Interviewer: The target is mitochondrial ATP synthase subunit delta from Schizosaccharomyces: MFRLSNYMLRKSQFPQGLVRAPFGIRGYAQAVQKNEKLVLSMALPYQTIYEKVPVTQVDIPAEDGEMGILKDHVPMIQCLKPGVISVTDESSNKSKYFISGGFAVQQPSNELSITVPEAYKLEDFSSSVANQLLEKHKAEMNSSDEGVAAEAAVRVSVLESLVRALK

The starting minibinder is: SEKRKFTGRERFLLKKAAIFFLQLIEVYLEQGNNELALEKLNHIADFVSDLPESQRKMWFEKKKRAEQ

Computed backbone of the complex, before any changes:
Amino acid sequence: MFRLSNYMLRKSQFPQGLVRAPFGIRGYAQAVQKNEKLVLSMALPYQTIYEKVPVTQVDIPAEDGEMGILKDHVPMIQCLKPGVISVTDESSNKSKYFISGGFAVQQPSNELSITVPEAYKLEDFSSSVANQLLEKHKAEMNSSDEGVAAEAAVRVSVLESLVRALK
Amino acid sequence: SEKRKFTGRERFLLKKAAIFFLQLIEVYLEQGNNELALEKLNHIADFVSDLPESQRKMWFEKKKRAEQ
Repeated sequence: MFRLSNYMLRKSQFPQGLVRAPFGIRGYAQAVQKNEKLVLSMALPYQTIYEKVPVTQVDIPAEDGEMGILKDHVPMIQCLKPGVISVTDESSNKSKYFISGGFAVQQPSNELSITVPEAYKLEDFSSSVANQLLEKHKAEMNSSDEGVAAEAAVRVSVLESLVRALK
Repeated sequence: SEKRKFTGRERFLLKKAAIFFLQLIEVYLEQGNNELALEKLNHIADFVSDLPESQRKMWFEKKKRAEQ
């Protein structure tokens, strides 16, 4: 069973930035940090999608709800549910990725790290084909076989989310 | 490009979302984008033995379609 609390409470994965060193407020102020902008690193096991790229905003499908991350967002660790990551670059262009899950870690240095096992560019999908498959699997939701119907419901949920994102 | 083995956490997440993964590959295949579908299928090939039987069958079916 996947549990969000285990991910958020693991010391080895908790950003050191949330536990401020007792260095006080002298000279260590966030204004002297290397990253004045939100810097995104986002990777799969087999591909790096972003490597320390300045961005304006990243929207993530956190388990507690959708959230937008901008510069100077408080340090955090979030478990990601299946959904859409949206990256807004400094030219206001948005890139959208479907993900099956993952983790996001925001550090006090303004470095946002996203690790996902899989990601899909939304631009690679056809709304027409997605709708066609959606209707096909909706018919299967009415199956008298509860296993078939339950699986079809998950497929329909995925396709509905994809169609919504492609609009 | 080189692929690495999935971590236990990544394997857990992929197992939970396997239908999600296979459904998006079906979209690629219906679009005729067989090369992209095959690429994604191959990325998880070492994980397929961990899937329930119905999902393993779907992976093999989609791989066969992608290779045509």

Designer: All structures and binding outcomes here are computed predictions, not laboratory measurements.

Interviewer: With E26D/Y28D/E30A, is the binder predicted to become less sticky?

Designer: No, about equally sticky, so the starting design remains the baseline. In the binder's first helix, D26 keeps a salt bridge to target R155 but loses the contacts E26 makes with L133, K136 and H137. Y28 lies against target Y120, D124 and F125, while D28 reaches only Y120, adding a hydrogen bond. A30 keeps target L133 but loses V129. These losses appear affordable together.

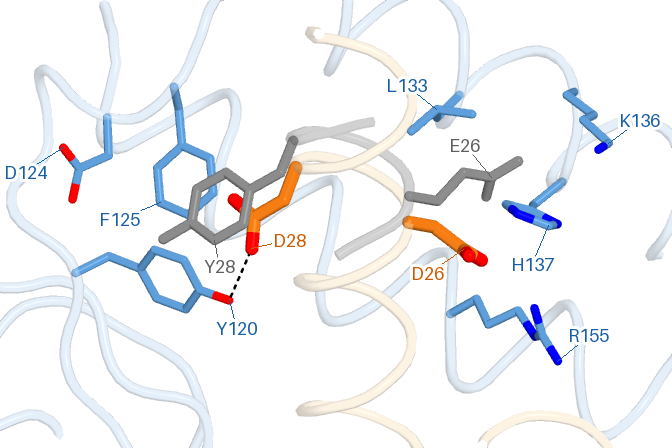
E26D and Y28D near target Y120, F125, K136 and R155, with old side chains gray, new ones orange and target residues blue. Dashes in these pictures mark polar contacts in a single prediction; the text counts only contacts that most of the models share.

Interviewer: Suppose F12D is introduced. Is binding predicted to drop?

Designer: No, it stays level. Neither residue holds a steady target contact from this first-helix position, which may be why a charge can replace a ring.

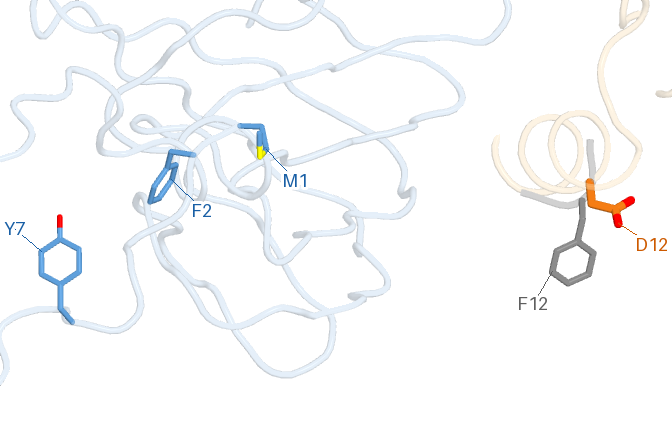
F12D with target M1, F2 and Y7.

Interviewer: Does Q31Y compromise binding?

Designer: Yes, the predicted loss is large. From the first helix, Q31 hydrogen-bonds to the backbone of target D124 and S126 and rests against F125. Tyrosine still touches S126 and V129 but loses those interactions, and binder E26 loses its links to target K136 and H137. A slender amide probably suits this exposed backbone better than a bulky ring.

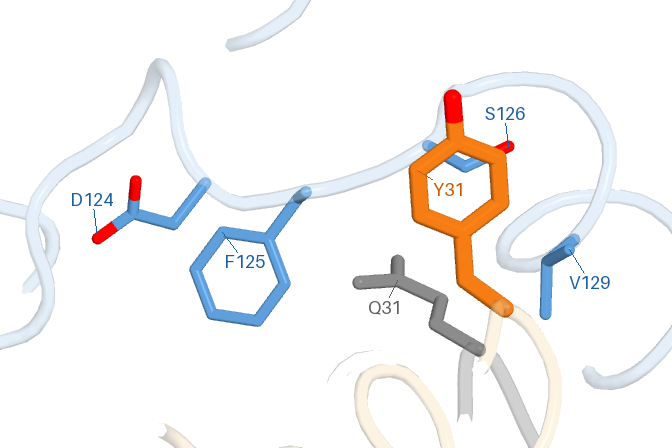
Q31Y beside target D124, F125, S126 and V129.

Interviewer: Does L24M give the target a stronger partner?

Designer: Yes, a stronger one in the prediction, and it becomes the baseline. Both side chains reach from the first helix to the target's aromatic F98, Y120 and F125. Methionine trades V158 for L162, which binder V27 now touches too. Its longer, flexible chain may fit this hydrophobic patch better.

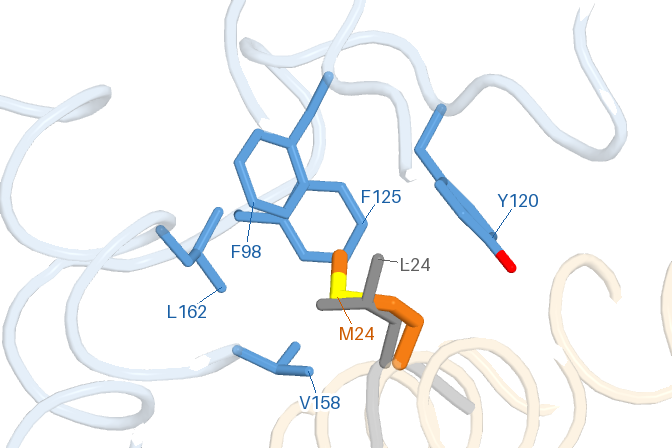
L24M among target F98, Y120, F125, V158 and L162.

Interviewer: Would A17E/F21L/Q23T count as affinity-maturing?

Designer: Yes, predicted affinity improves, and all three join M24 in the baseline. Along the first helix, E17 keeps alanine's contact with target P117 and adds a hydrogen bond to S100. L21 settles against target E118 and Y120, which F21 only grazes. T23 gives up a hydrogen bond to target H137 but stays against R155, V158 and L159. No single replacement can take the credit.

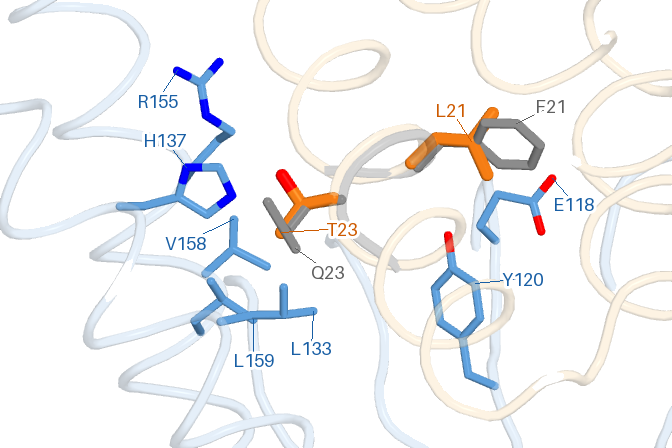
Q23T and F21L with target E118, Y120, H137, R155, V158 and L159.

Interviewer: Is I19L/V27T/K40R expected to be less sticky?

Designer: No, about the same, so the baseline stands. L19, like isoleucine, touches target E151 and V154. T27 keeps target F125 and L133 but loses L162. In the binder's second helix, R40 retains lysine's salt bridge to target E118 and hydrogen bond to the A119 backbone, though not its bond to Y46. Similar shapes and charges seem to preserve enough.

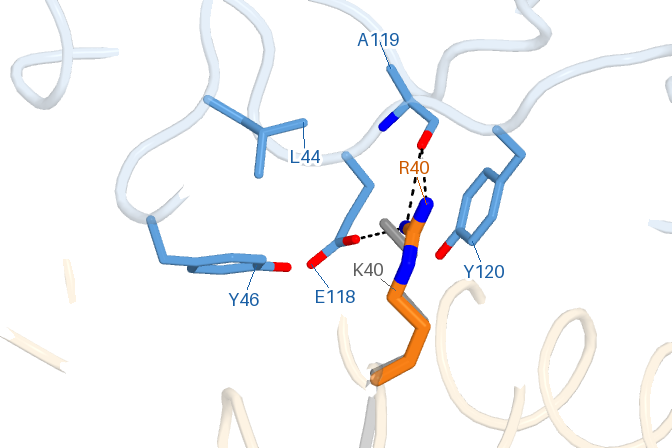
K40R near target Y46, E118, A119 and Y120.

Interviewer: With M24Y/Q31T/K40I, is binding predicted to fall?

Designer: Yes, sharply. No reliable bound arrangement emerges, so the new contacts are unknown. A ring might crowd the methionine's site, threonine may be too short for the backbone bonds of Q31, and isoleucine cannot form the salt bridge of K40. Any of these could contribute.

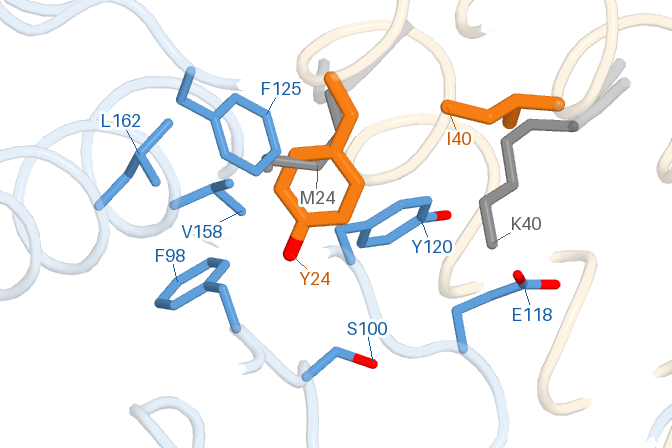
M24Y and K40I with target F98, E118, Y120, F125 and L162.

Interviewer: Does E10R/M24K/Q31N compromise binding?

Designer: Yes, predicted binding is far worse, and again the binder's placement is too uncertain to read. E10, in the first helix, has no steady contact in the baseline. That makes the charge at 24 and the shortened amide at 31 likelier causes, though this variant cannot separate them.

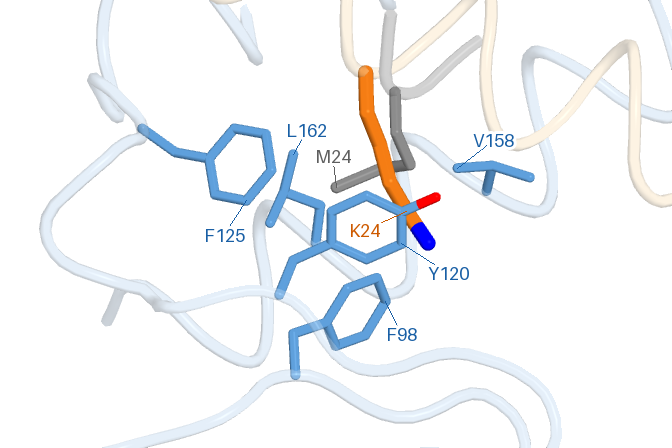
M24K with target F98, Y120, F125, V158 and L162.

Interviewer: Does L36K/K40R/H43Q make a stronger partner?

Designer: No, an equivalent one is predicted, and it isn't kept. In the second helix, K36 adds a salt bridge to target D124, which leucine merely touches. Q43 keeps histidine's contact with target Y46 and adds a hydrogen bond. R40, however, loses its links to Y46 and E118, so gains and losses may cancel.

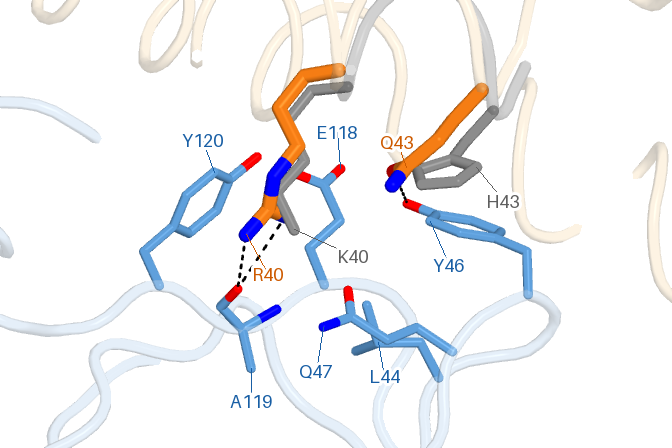
K40R and H43Q near target Y46, E118, A119 and Y120.

Interviewer: Would I25V/K40R/H43Q mature affinity?

Designer: No, computed affinity stays flat. Position 25, in the first helix, has no steady target contact with either residue. Q43 again hydrogen-bonds to target Y46, while R40 loses Y46 and E118 but holds A119 and Y120. The baseline is unchanged.

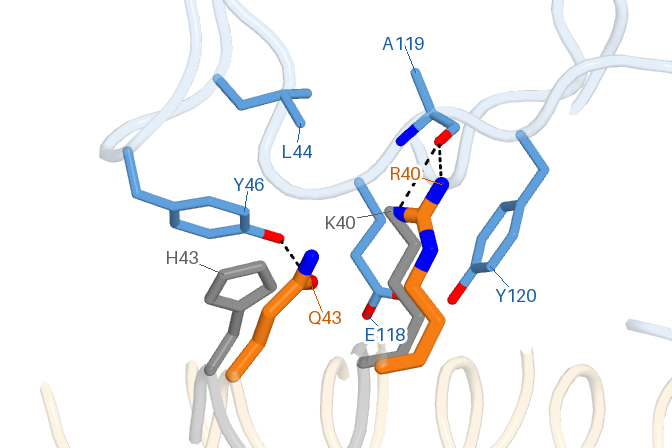
K40R and H43Q with target L44, Y46, E118, A119 and Y120.

Interviewer: Does V27T alone make the binder less sticky?

Designer: No, it is modelled as about equally sticky. Threonine has nearly valine's shape and still meets target F125 and L133, though it loses L162. This site apparently tolerates a hydroxyl.

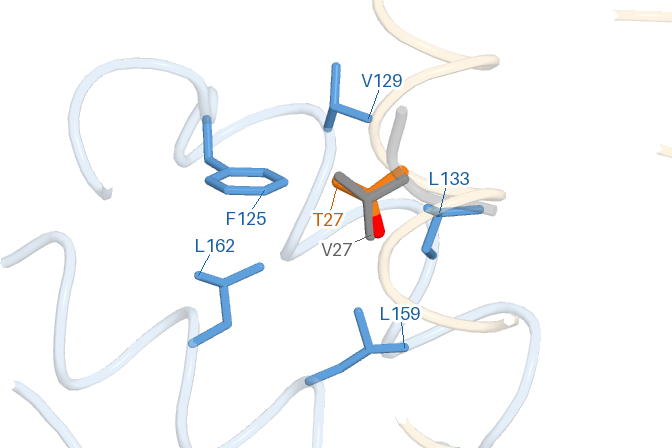
V27T among target F125, V129, L133, L159 and L162.

Interviewer: Suppose M24K comes alone. Is binding predicted to drop?

Designer: Yes, steeply. Lysine still lies against target F98, Y120 and F125, exchanges L162 for V158, and forms a salt bridge with E118. But binder F20 loses target F98, S100 and Y120, and binder E17 ends up near the like-charged target E118. I infer that the salt bridge cannot repay placing a charge in this hydrophobic patch and disturbing its neighbours.

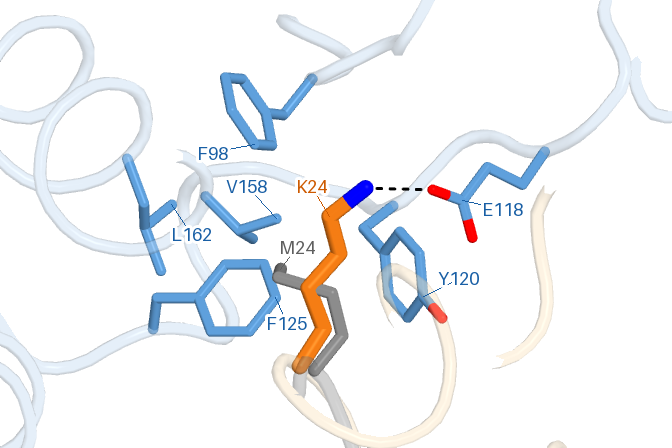
M24K beside target F98, E118, Y120, F125, V158 and L162.

Interviewer: Does R9N/E10D/E30K compromise binding?

Designer: No, the prediction matches the baseline, which stays. First-helix positions 9 and 10 have no steady target contact before or after. K30 keeps target V129 and loses L133. The glutamate has no salt bridge to lose, which may explain why reversing the charge is tolerated.

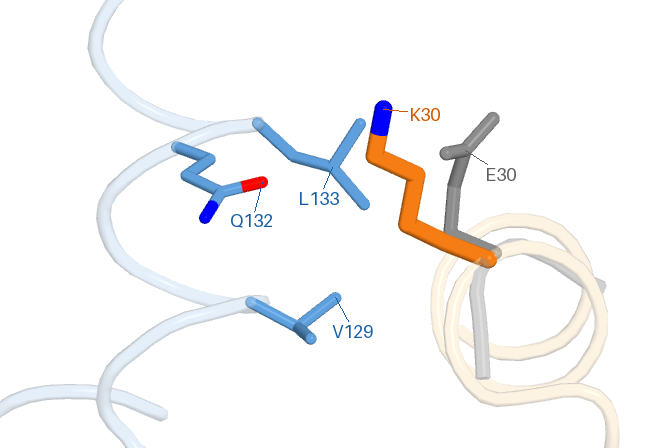
E30K near target V129, Q132 and L133.

Interviewer: Does K40R by itself make a stronger partner?

Designer: No, an equivalent one in the model. Arginine keeps the salt bridge to target E118, the backbone bond to A119 and the contact with Y120. The hydrogen bond to Y46 goes, and seems dispensable.

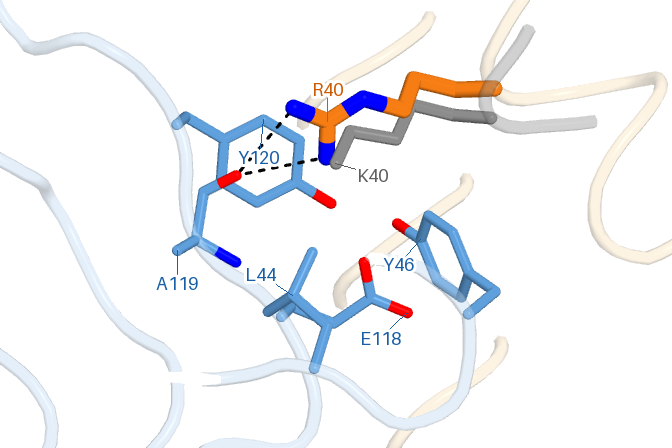
K40R alongside target Y46, E118, A119 and Y120.

Interviewer: Would K5N count as affinity-maturing?

Designer: No, predicted affinity is flat. This residue sits in the binder's opening loop, without steady target contact in either form. Binder L14 and E17 pick up target L4, with no evident benefit.

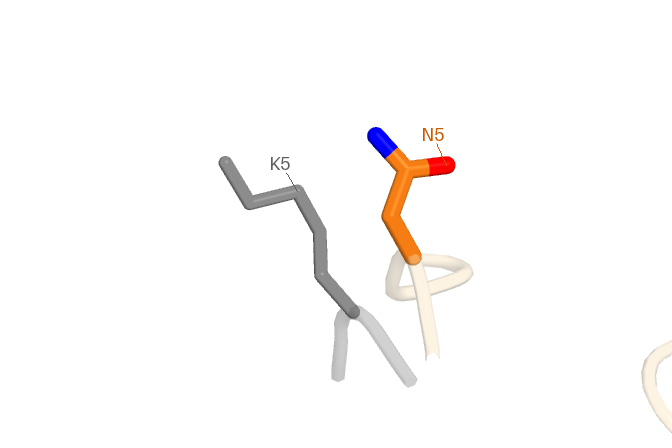
K5N, with the old binder laid onto the new pose and no target residue close enough to draw.

Interviewer: With E26L, is the binder less sticky?

Designer: No, the predictions are about equal. Leucine gives up the salt bridge to target K136 and the hydrogen bond to H137, but lies against L133 and H137. As with D26 earlier, those polar links appear optional.

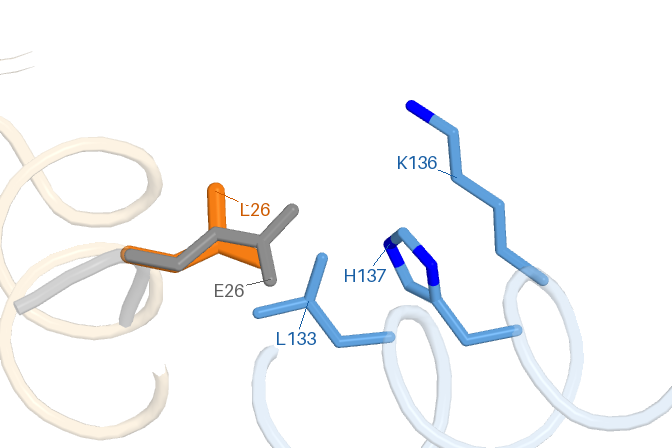
E26L beside target L133, K136 and H137.

Interviewer: Is binding predicted to drop with E10Q?

Designer: No, it stays level. Neither side chain holds a steady target contact, so the charge probably matters little here.

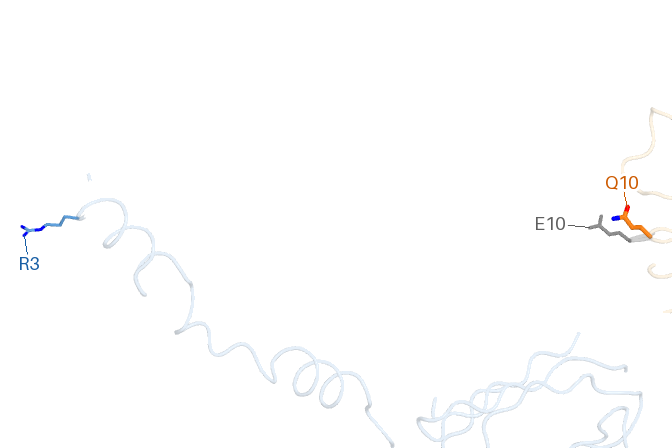
E10Q with target R3.

Interviewer: Which design comes out best overall?

Designer: The one carrying A17E/F21L/Q23T/L24M, predicted to bind better than the start, with a confidently modelled interface: SEKRKFTGRERFLLKKEAIFLLTMIEVYLEQGNNELALEKLNHIADFVSDLPESQRKMWFEKKKRAEQ

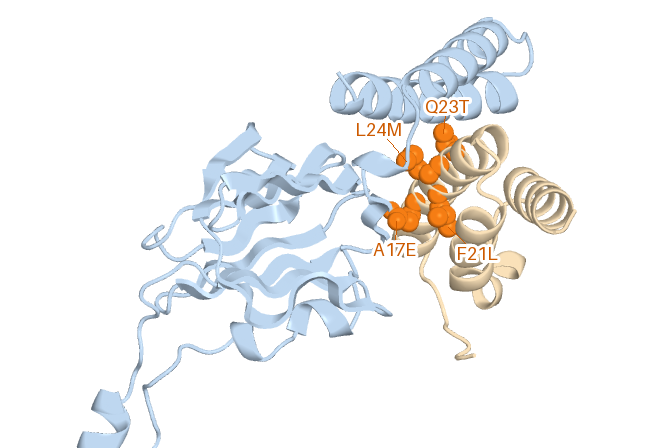
The final complex, with the target pale blue, the binder pale orange and side chains that differ from the start as orange spheres.

Interviewer: What does this target want from a binder?

Designer: The predictions favor a first helix with a hydrophobic centre and polar anchors. At binder position 24, they prefer methionine to leucine against target F98, Y120, F125 and L162. Beside it, F20 covers target P82, F98, I99 and V158, though no variant tests its replacement. Position 31 favors glutamine, which bonds to the backbone of target D124 and S126. E17, L21 and T23 are favored as a set.

On the second helix, lysine or arginine serves at position 40, near target E118 and A119. Positions 26, 27, 28 and 30 touch the target but tolerate the replacements tried, while changes at 5, 9, 10, 12 and 25 offer no predicted gain.

The clearest things to avoid are lysine at 24 and tyrosine at 31. Tyrosine at 24, threonine or asparagine at 31 and isoleucine at 40 are suspect, but appear only in combinations. An added salt bridge does not guarantee better predicted binding, especially when it brings charge into the hydrophobic centre.